Designing a minibinder against RutR

The target was RutR, a helix-turn-helix transcriptional regulator from Gammaproteobacteria. Its site was a mostly helical surface where nonpolar side chains lay among charged and polar ones. None of these binders was made or assayed, so all structures and binding effects are predictions.

Target sequence: MAQRAEKKTGKRSQAVSAKRQAILTAALNTFSQFGIHGTRLEQVAELAGVSKTNLLYYYPSKEALYVAVLRQILDIWLAPLKAFREDFAPLVAIKEYIRLKLEVSRDYPQASRLFCMEMLAGAPLLMAELTGDLRALIDEKSALIAGWVASGKLAPVDPHHLIFMIWASTQHYADFAPQVEAVTGATLRDEAFFNQTVENVQRIIIEGIRVR

Starting binder, 67 residues: MTEELAKEAFENLGNVLYRGFRIYYIKAKDPSPDYKPFTMTHPEYGIEEFKTLKEVLDAIDEIIDSQ

Predicted complex (target, then binder):
Amino acid sequence: MAQRAEKKTGKRSQAVSAKRQAILTAALNTFSQFGIHGTRLEQVAELAGVSKTNLLYYYPSKEALYVAVLRQILDIWLAPLKAFREDFAPLVAIKEYIRLKLEVSRDYPQASRLFCMEMLAGAPLLMAELTGDLRALIDEKSALIAGWVASGKLAPVDPHHLIFMIWASTQHYADFAPQVEAVTGATLRDEAFFNQTVENVQRIIIEGIRVR
Amino acid sequence: MTEELAKEAFENLGNVLYRGFRIYYIKAKDPSPDYKPFTMTHPEYGIEEFKTLKEVLDAIDEIIDSQ
Repeated sequence: MAQRAEKKTGKRSQAVSAKRQAILTAALNTFSQFGIHGTRLEQVAELAGVSKTNLLYYYPSKEALYVAVLRQILDIWLAPLKAFREDFAPLVAIKEYIRLKLEVSRDYPQASRLFCMEMLAGAPLLMAELTGDLRALIDEKSALIAGWVASGKLAPVDPHHLIFMIWASTQHYADFAPQVEAVTGATLRDEAFFNQTVENVQRIIIEGIRVR
Repeated sequence: MTEELAKEAFENLGNVLYRGFRIYYIKAKDPSPDYKPFTMTHPEYGIEEFKTLKEVLDAIDEIIDSQ
């Protein structure tokens, strides 16, 4: 009785979640190829395997869908930073964060490029997220990093500049993958190149913040 | 992977890789009773949150074993 009722409720919730995710995945693919202006909701619905009417039930406009895609990208990107705690060993934590950021760049390069395109346009549709939830998270984690500096566990560094350096250096391999491939013959999908990238980016950043 | 090894990784690194899925542990200072500290990205359901480590490991096993 209780087990059957729980499965039915969970199955219904999972069905709604699966449709929403199929729409978001299709939208990411379509927006990444054609931009927001070149995308038609009929194309997204067809790729997602839903009707346009059903798509509009979940996302009432192209702009709402576009923002929802970017919010999901941010949630995936920010999870490693949200996991930061003050009781971590600072250099170990930052090395791990760099590796996780490069994994996201390897695994979600389309998402990184779509976010980058929105930023380069001046964030016309994502500014509320940047000034809201992103700002709040960065304020919290900057204070955490500043605490490590103040306690002598890191060399003097401004927390915002450290975070931006980590983002810029790791996201380059996704946002500029054609340049990386043209110059080196490889992408992060190449295991040897991925490992070399992690080692070099970690070493360059860590040696800049290690207490001497 | 045992739950003990995963808990050590969460305590030291804040994440663990289980059967190809990255699980993050996001600790809240004063969590509500329904706070769900474990997250992972489900291929069909998107970002999912779980109350316990066992729940997220079981969800991942179900994804893989049902393929």

At the start, the binder's second strand set Tyr24 against target Ala79 and Pro80, while its Arg22 lay on target Leu100 and formed a salt bridge with Glu103. Binder Leu13 and Asn15 met target Glu96, and the backbone of binder Phe10 and Glu11 hydrogen-bonded to target Arg85. Binder Ile26 and Lys27 rested on target Lys82 and Arg85, respectively, with Tyr45 and Ile47 extending the interface along the binder's fourth strand.

The E11D, L13K and Y25Q mutations sharply compromised predicted affinity. Binder Glu11 had bonded to target Arg85, Leu13 had rested against target Glu96, and Tyr25 had grazed target Ala83 and Arg85. The variant could not be placed reliably, so its contacts offered no explanation. A lysine near a glutamate might have seemed attractive, but opposite charges also need suitable geometry to pair.

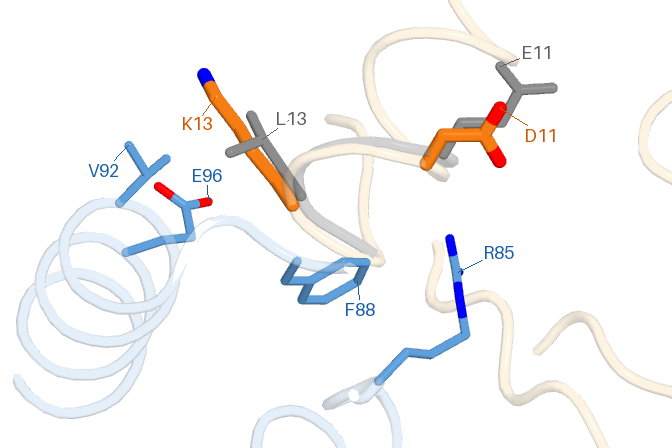
L13K and E11D laid onto the earlier pose, with old side chains gray, new ones orange, and target Arg85, Phe88, Val92 and Glu96 blue. These views use one predicted model apiece and draw its polar contacts as dashes; the discussion ignores those that don't recur across predictions.

With E11I and Y24V in the starting binder, the complex was expected to be much less stable. No dependable binding arrangement emerged. Binder Glu11 had met target Arg85 through its backbone, while the ring of Tyr24 had covered target Ala79 and Pro80. Valine may have been too short to cover that patch, although its effect could not be separated from that of E11I.

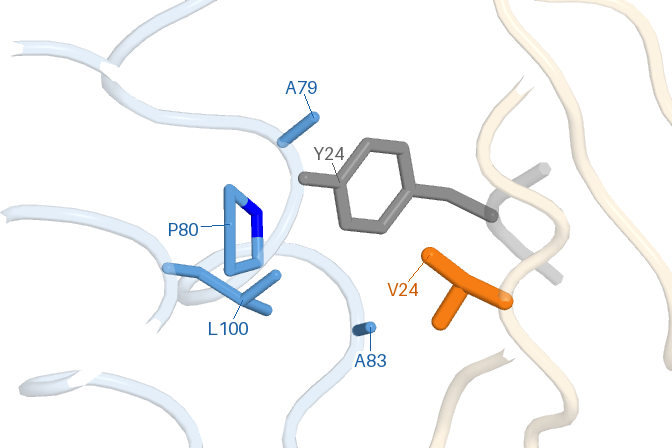
Y24V beside target Ala79, Pro80, Ala83 and Leu100.

In this model, F10Y, E11W and Y45S appeared to leave the binder far worse at binding. Both binder residues that had offered their backbone to target Arg85 became bulkier, and Tyr45 lost the ring that had lain against target Gln14, Ser17 and Ala18. The variant's position was too uncertain to show which change mattered, and the starting design was retained.

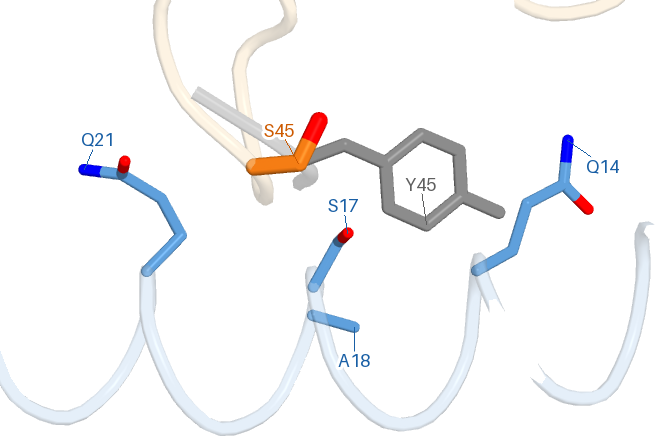
Y45S laid onto the earlier pose, near target Gln14, Ser17, Ala18 and Gln21.

The L13G and E44Q variant was predicted to bind more strongly. Binder Leu13 gave up its packing on target Glu96, leaving Gly13 just brushing target Phe88, while Gln44 kept only a faint contact with target Gln21. The binder also shifted: Ile26 gained target Ala83, Thr41 settled on target Ile76, and His42 made a backbone hydrogen bond to target Tyr108. In exchange, Phe10 lost its bond to target Arg85, and Tyr45 left target Gln14 and Ser17. A small, flexible glycine may have allowed this repositioning, but neither mutation was tried alone. Both were carried forward.

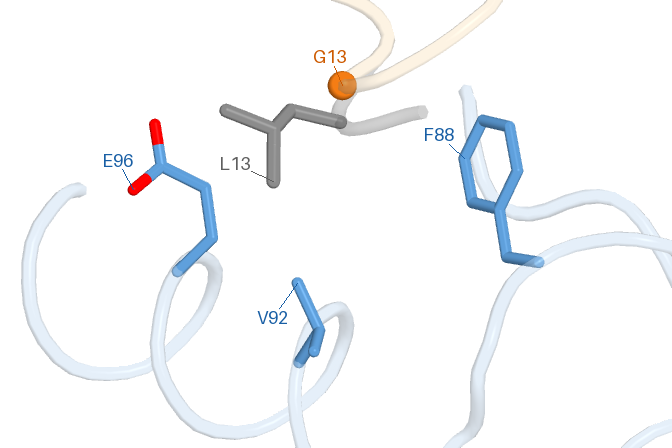
L13G with target Phe88, Val92 and Glu96.

The R22D and Y25I mutations greatly reduced modelled affinity relative to the best design so far. Binder Arg22, though close to the like-charged target Arg99, had lain across Leu100 and paired with Glu103, whereas binder Tyr25 had hardly engaged the target. No trustworthy new contacts were available. Plausibly, aspartate was too short for the leucine and carried an unsuitable charge for the glutamate.

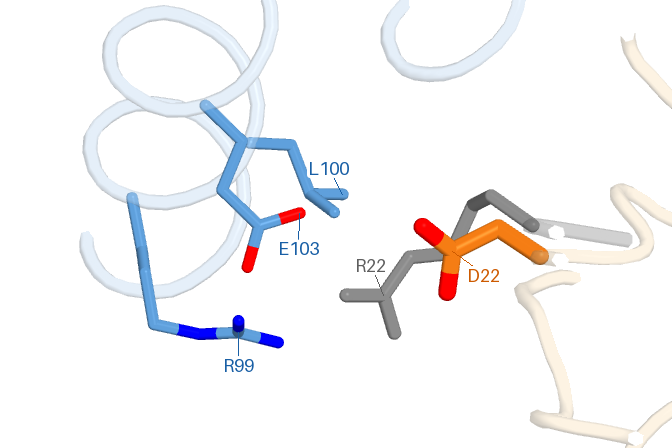
R22D laid onto the earlier pose, beside target Arg99, Leu100 and Glu103.

Once the binder acquired G14V, N15D and E62Q, the complex was predicted to be far less stable. Binder Asn15 had hydrogen-bonded to target Glu96. Asp15 stayed on target Leu100 and gained a salt bridge with Arg99, but it brought negative charge close to target Glu96 and Glu103, which may have outweighed that gain. Binder Val14 made no lasting contact where glycine had skimmed target Ala83 and Phe88, and Gln62 gained a hydrogen bond to target Gln14.

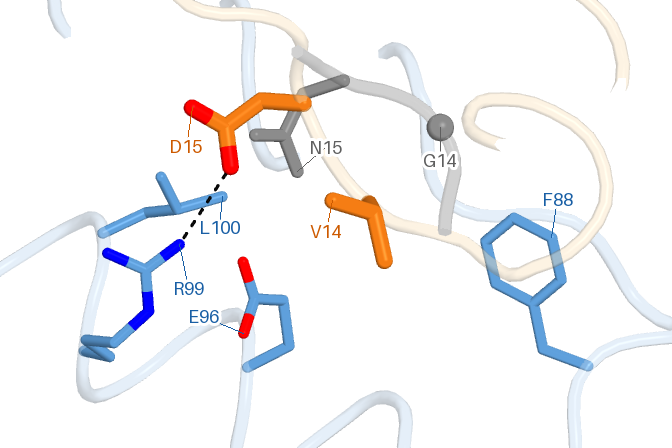
N15D and G14V among target Phe88, Glu96, Arg99 and Leu100.

In the model, Y25K, Y45T and I47T left the binder much poorer at binding. Binder Tyr25 and Tyr45 had made only glancing contacts, but Ile47 had nestled against target Gln72, Asp75 and Ile76. Threonine is branched like isoleucine yet smaller and more polar, so lost packing was one possible cause. Without a credible placement for the variant, this remained an inference.

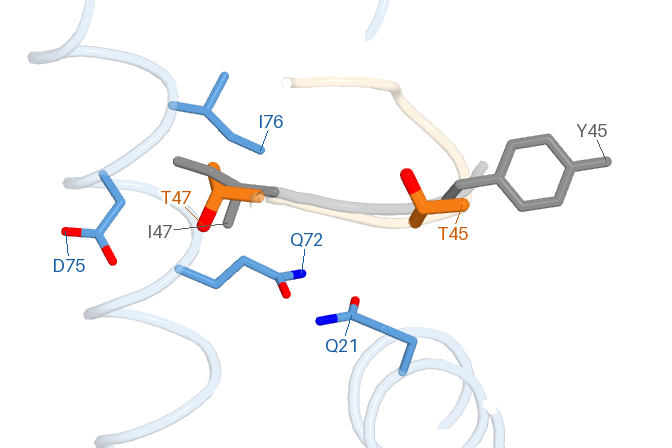
I47T and Y45T near target Gln21, Gln72, Asp75 and Ile76.

The E11Q, H42I and E62Y variant was predicted to bind far less strongly. In the best design so far, Glu11 formed a salt bridge with target Arg85, His42 made a backbone hydrogen bond to target Tyr108, and Glu62 only grazed target Gln14. Neutral glutamine could not preserve the salt bridge, which may have contributed, but the new interface was too uncertain to interpret.

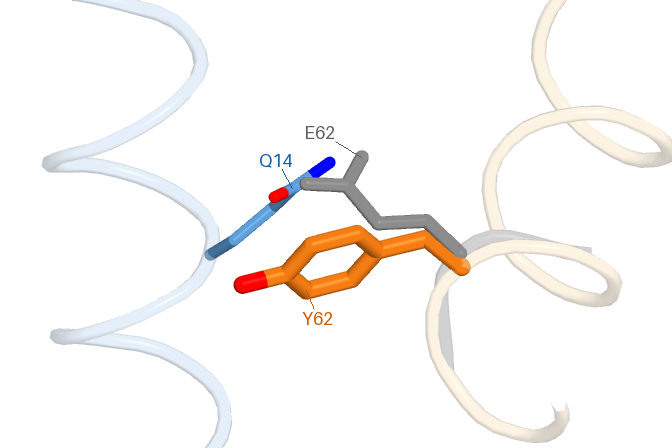
E62Y laid onto the earlier pose, next to target Gln14.

The R22D, Y24V and G46E mutations severely compromised computed affinity. They shortened the binder side chains that had reached target Leu100 and Glu103 and covered target Ala79 and Pro80. They also added bulk and charge where binder Gly46 had lightly touched target Gln21 and Gln72. Any of these could have accounted for the lack of a well-defined complex.

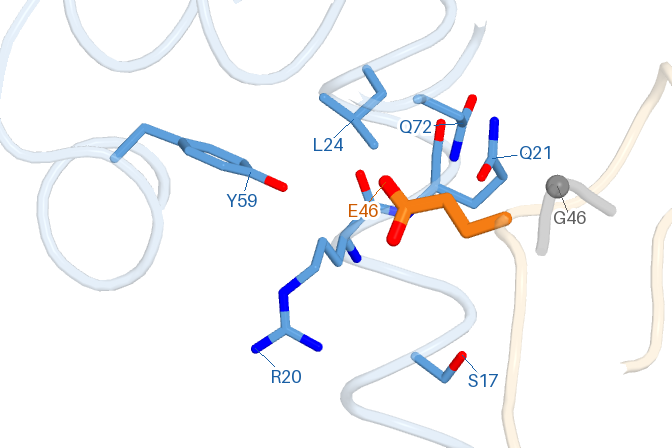
G46E laid onto the earlier pose, near target Ser17, Arg20, Gln21, Leu24, Tyr59 and Gln72.

With E8K, Y24F and P43V, the complex was expected to be more stable. Binder Phe24 kept tyrosine's contacts with target Ala79 and Pro80 and added Ala83 and Leu100, suggesting that a ring without a hydroxyl better suited this nonpolar patch. Binder Val43 lay against target Asp107 and Tyr108 as proline had, position 8 stayed out of steady contact, and His42 lost its backbone bond to target Tyr108. Although no mutation was isolated, all three entered the best design so far.

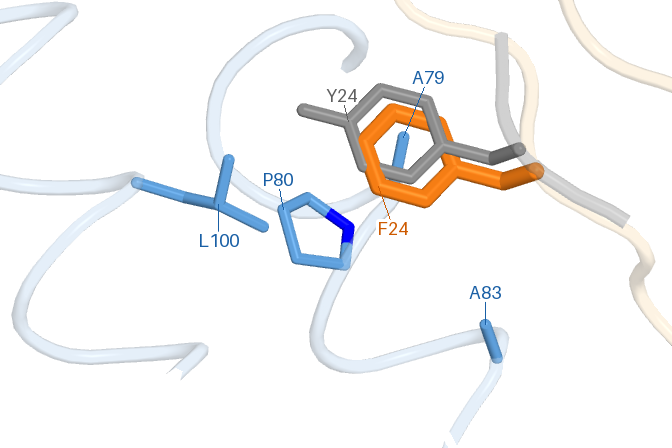
Y24F with target Ala79, Pro80, Ala83 and Leu100.

In this model, K7R and L17K appeared to leave the binder neither appreciably better nor worse at binding. Neither position held a persistent target contact before or after, which fitted the outcome. Elsewhere, binder Val43 lost its packing on target Asp107. The mutations were not kept.

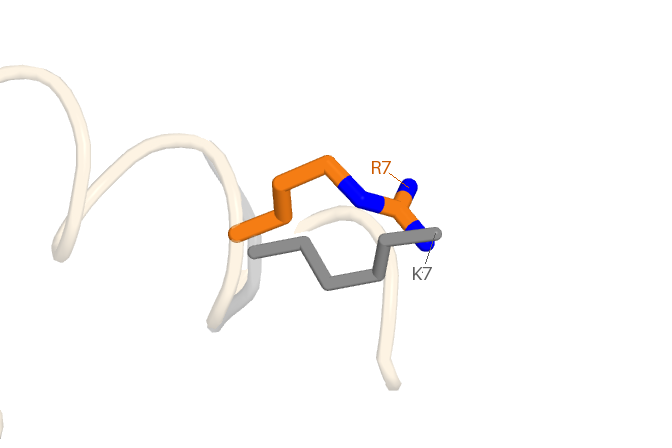
K7R, with no target residue close enough to be drawn.

The F10E, G13E and I26D variant was expected to bind much less strongly. Binder Ile26 had pressed against target Lys82 and Ala83, which Asp26 scarcely reached. Position 10 lost its light contacts with target Arg85 and Phe88, and Glu13 merely brushed Phe88, as glycine had. Aspartate formed no salt bridge with target Lys82, suggesting that this lysine served as a packing surface, though the added acids could also have disturbed the binder itself.

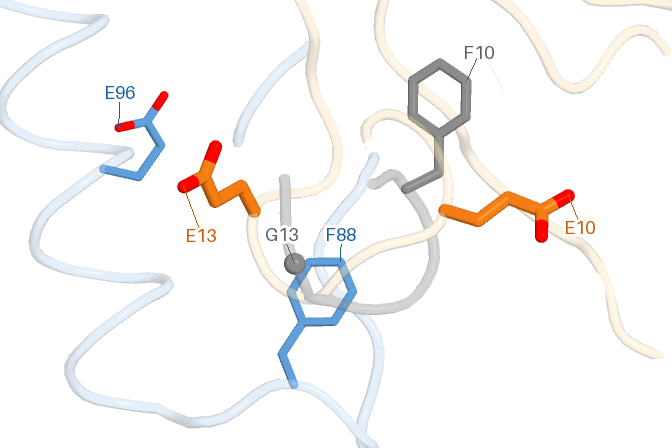
G13E and F10E with target Phe88 and Glu96.

The R22V and E55W mutations lowered predicted affinity. Binder Val22 lost arginine's salt bridge with target Glu103 and only just reached Leu100. New packing of binder Trp55 on target Glu6 and a backbone hydrogen bond from Val43 to target Tyr108 apparently did not compensate. Together with the aspartate variants, this suggested that position 22 needed reach and a partner group for the target's glutamate.

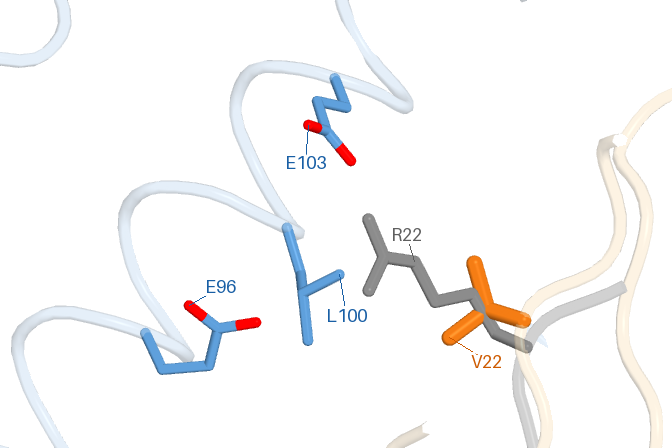
R22V beside target Glu96, Leu100 and Glu103.

After the binder acquired Y25W, K36R and E62Q, the modelled complex was about as stable as before. Binder Trp25 remained marginal, grazing target Ala83, and position 36 still had no regular partner. Gln62 again hydrogen-bonded to target Gln14, and binder Asn12 gained packing on target Val92, without evident net benefit. This made E62Q a less likely cause of the earlier loss with G14V and N15D. None of the mutations was retained.

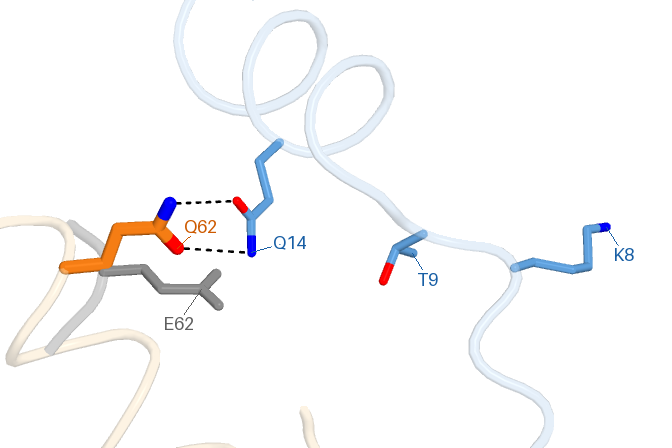
E62Q near target Lys8, Thr9 and Gln14.

In the model, Y45E, E49L and E62L made the binder far worse at binding. Binder Tyr45 and Glu62 had only skimmed target Gln21 and Gln14, respectively, and Glu49 had held no steady contact. The variant had no reliable bound position, and such sparse earlier contacts did not explain so large a loss.

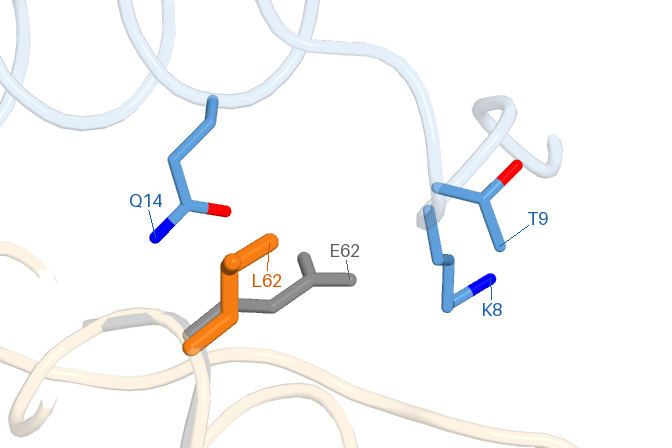
E62L laid onto the earlier pose, near target Lys8, Thr9 and Gln14.

The G14E, L17K and R22Y variant was predicted to bind much more strongly. Binder Tyr22 kept the packing on target Leu100 and replaced arginine's salt bridge to Glu103 with a hydrogen bond, while binder Lys17 now supplied a salt bridge to that glutamate. Position 14, previously unengaged, rested on target Glu96, and binder Asn15 added packing and backbone-mediated hydrogen bonds to the same residue. Binder Val43 lost its contact with target Asp107. Because Lys17 had found no partner while Arg22 was present, tyrosine may have opened its access to Glu103. All three mutations were carried forward.

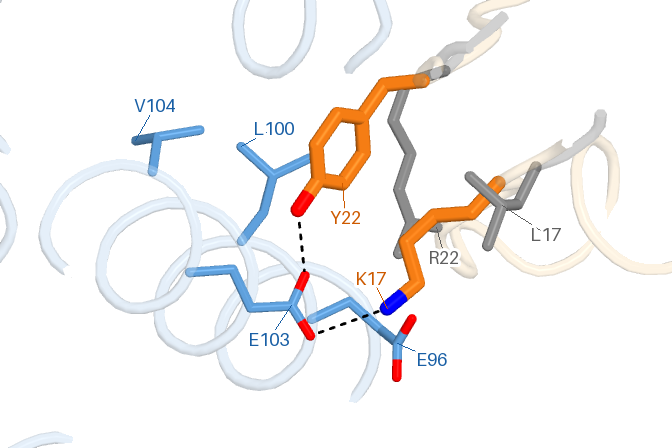
R22Y and L17K with target Glu96, Leu100, Glu103 and Val104.

The N15D, F24V and E62K mutations sharply weakened predicted affinity. Binder Asn15 had been closely bonded to target Glu96, Phe24 had spanned target Ala79, Pro80, Ala83 and Leu100, and Glu62 had lightly touched target Gln14. The new contacts could not be established. As in earlier variants, an acid facing an acid and a valine replacing a ring were plausible causes.

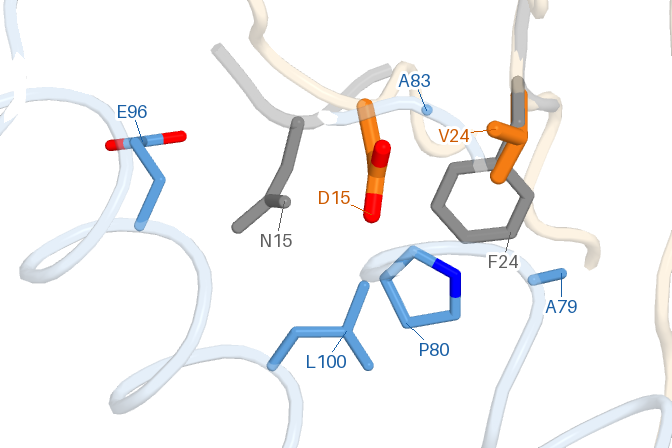
N15D and F24V laid onto the earlier pose, with target Ala79, Pro80, Ala83, Glu96 and Leu100.

The best design overall carried E8K, L13G, G14E, L17K, R22Y, Y24F, P43V and E44Q, and was predicted to bind far better than the start.

Final sequence: MTEELAKKAFENGENVKYRGFYIFYIKAKDPSPDYKPFTMTHVQYGIEEFKTLKEVLDAIDEIIDSQ

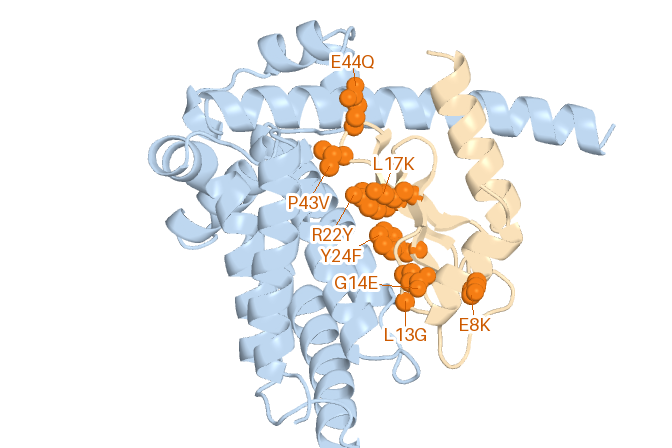
The whole final complex, with the target pale blue, the binder pale orange, and side chains that differ from the start as orange spheres.

The predictions favored a binder that covered the target's nonpolar patch and offered complementary groups to the acids beside it. That meant phenylalanine at binder position 24 over target Ala79, Pro80, Ala83 and Leu100, with Tyr22 and Lys17 sharing target Glu103. A neutral amide at binder position 15, in a loop with Gly13 and Glu14, suited target Glu96. Around this center, the favored design placed Ile26 on target Lys82 and Ala83, Lys27 on target Arg85, Thr41 and Ile47 on target Ile76, His42 and Val43 at target Tyr108, and the Gln44 backbone at target Thr25.

The predictions disfavored variants with aspartate at binder positions 15, 22 or 26, valine at 22 or 24, threonine at 47, or replacements of Glu11 or Tyr45. Since mutations always came in groups, these preferences were best supported as combinations.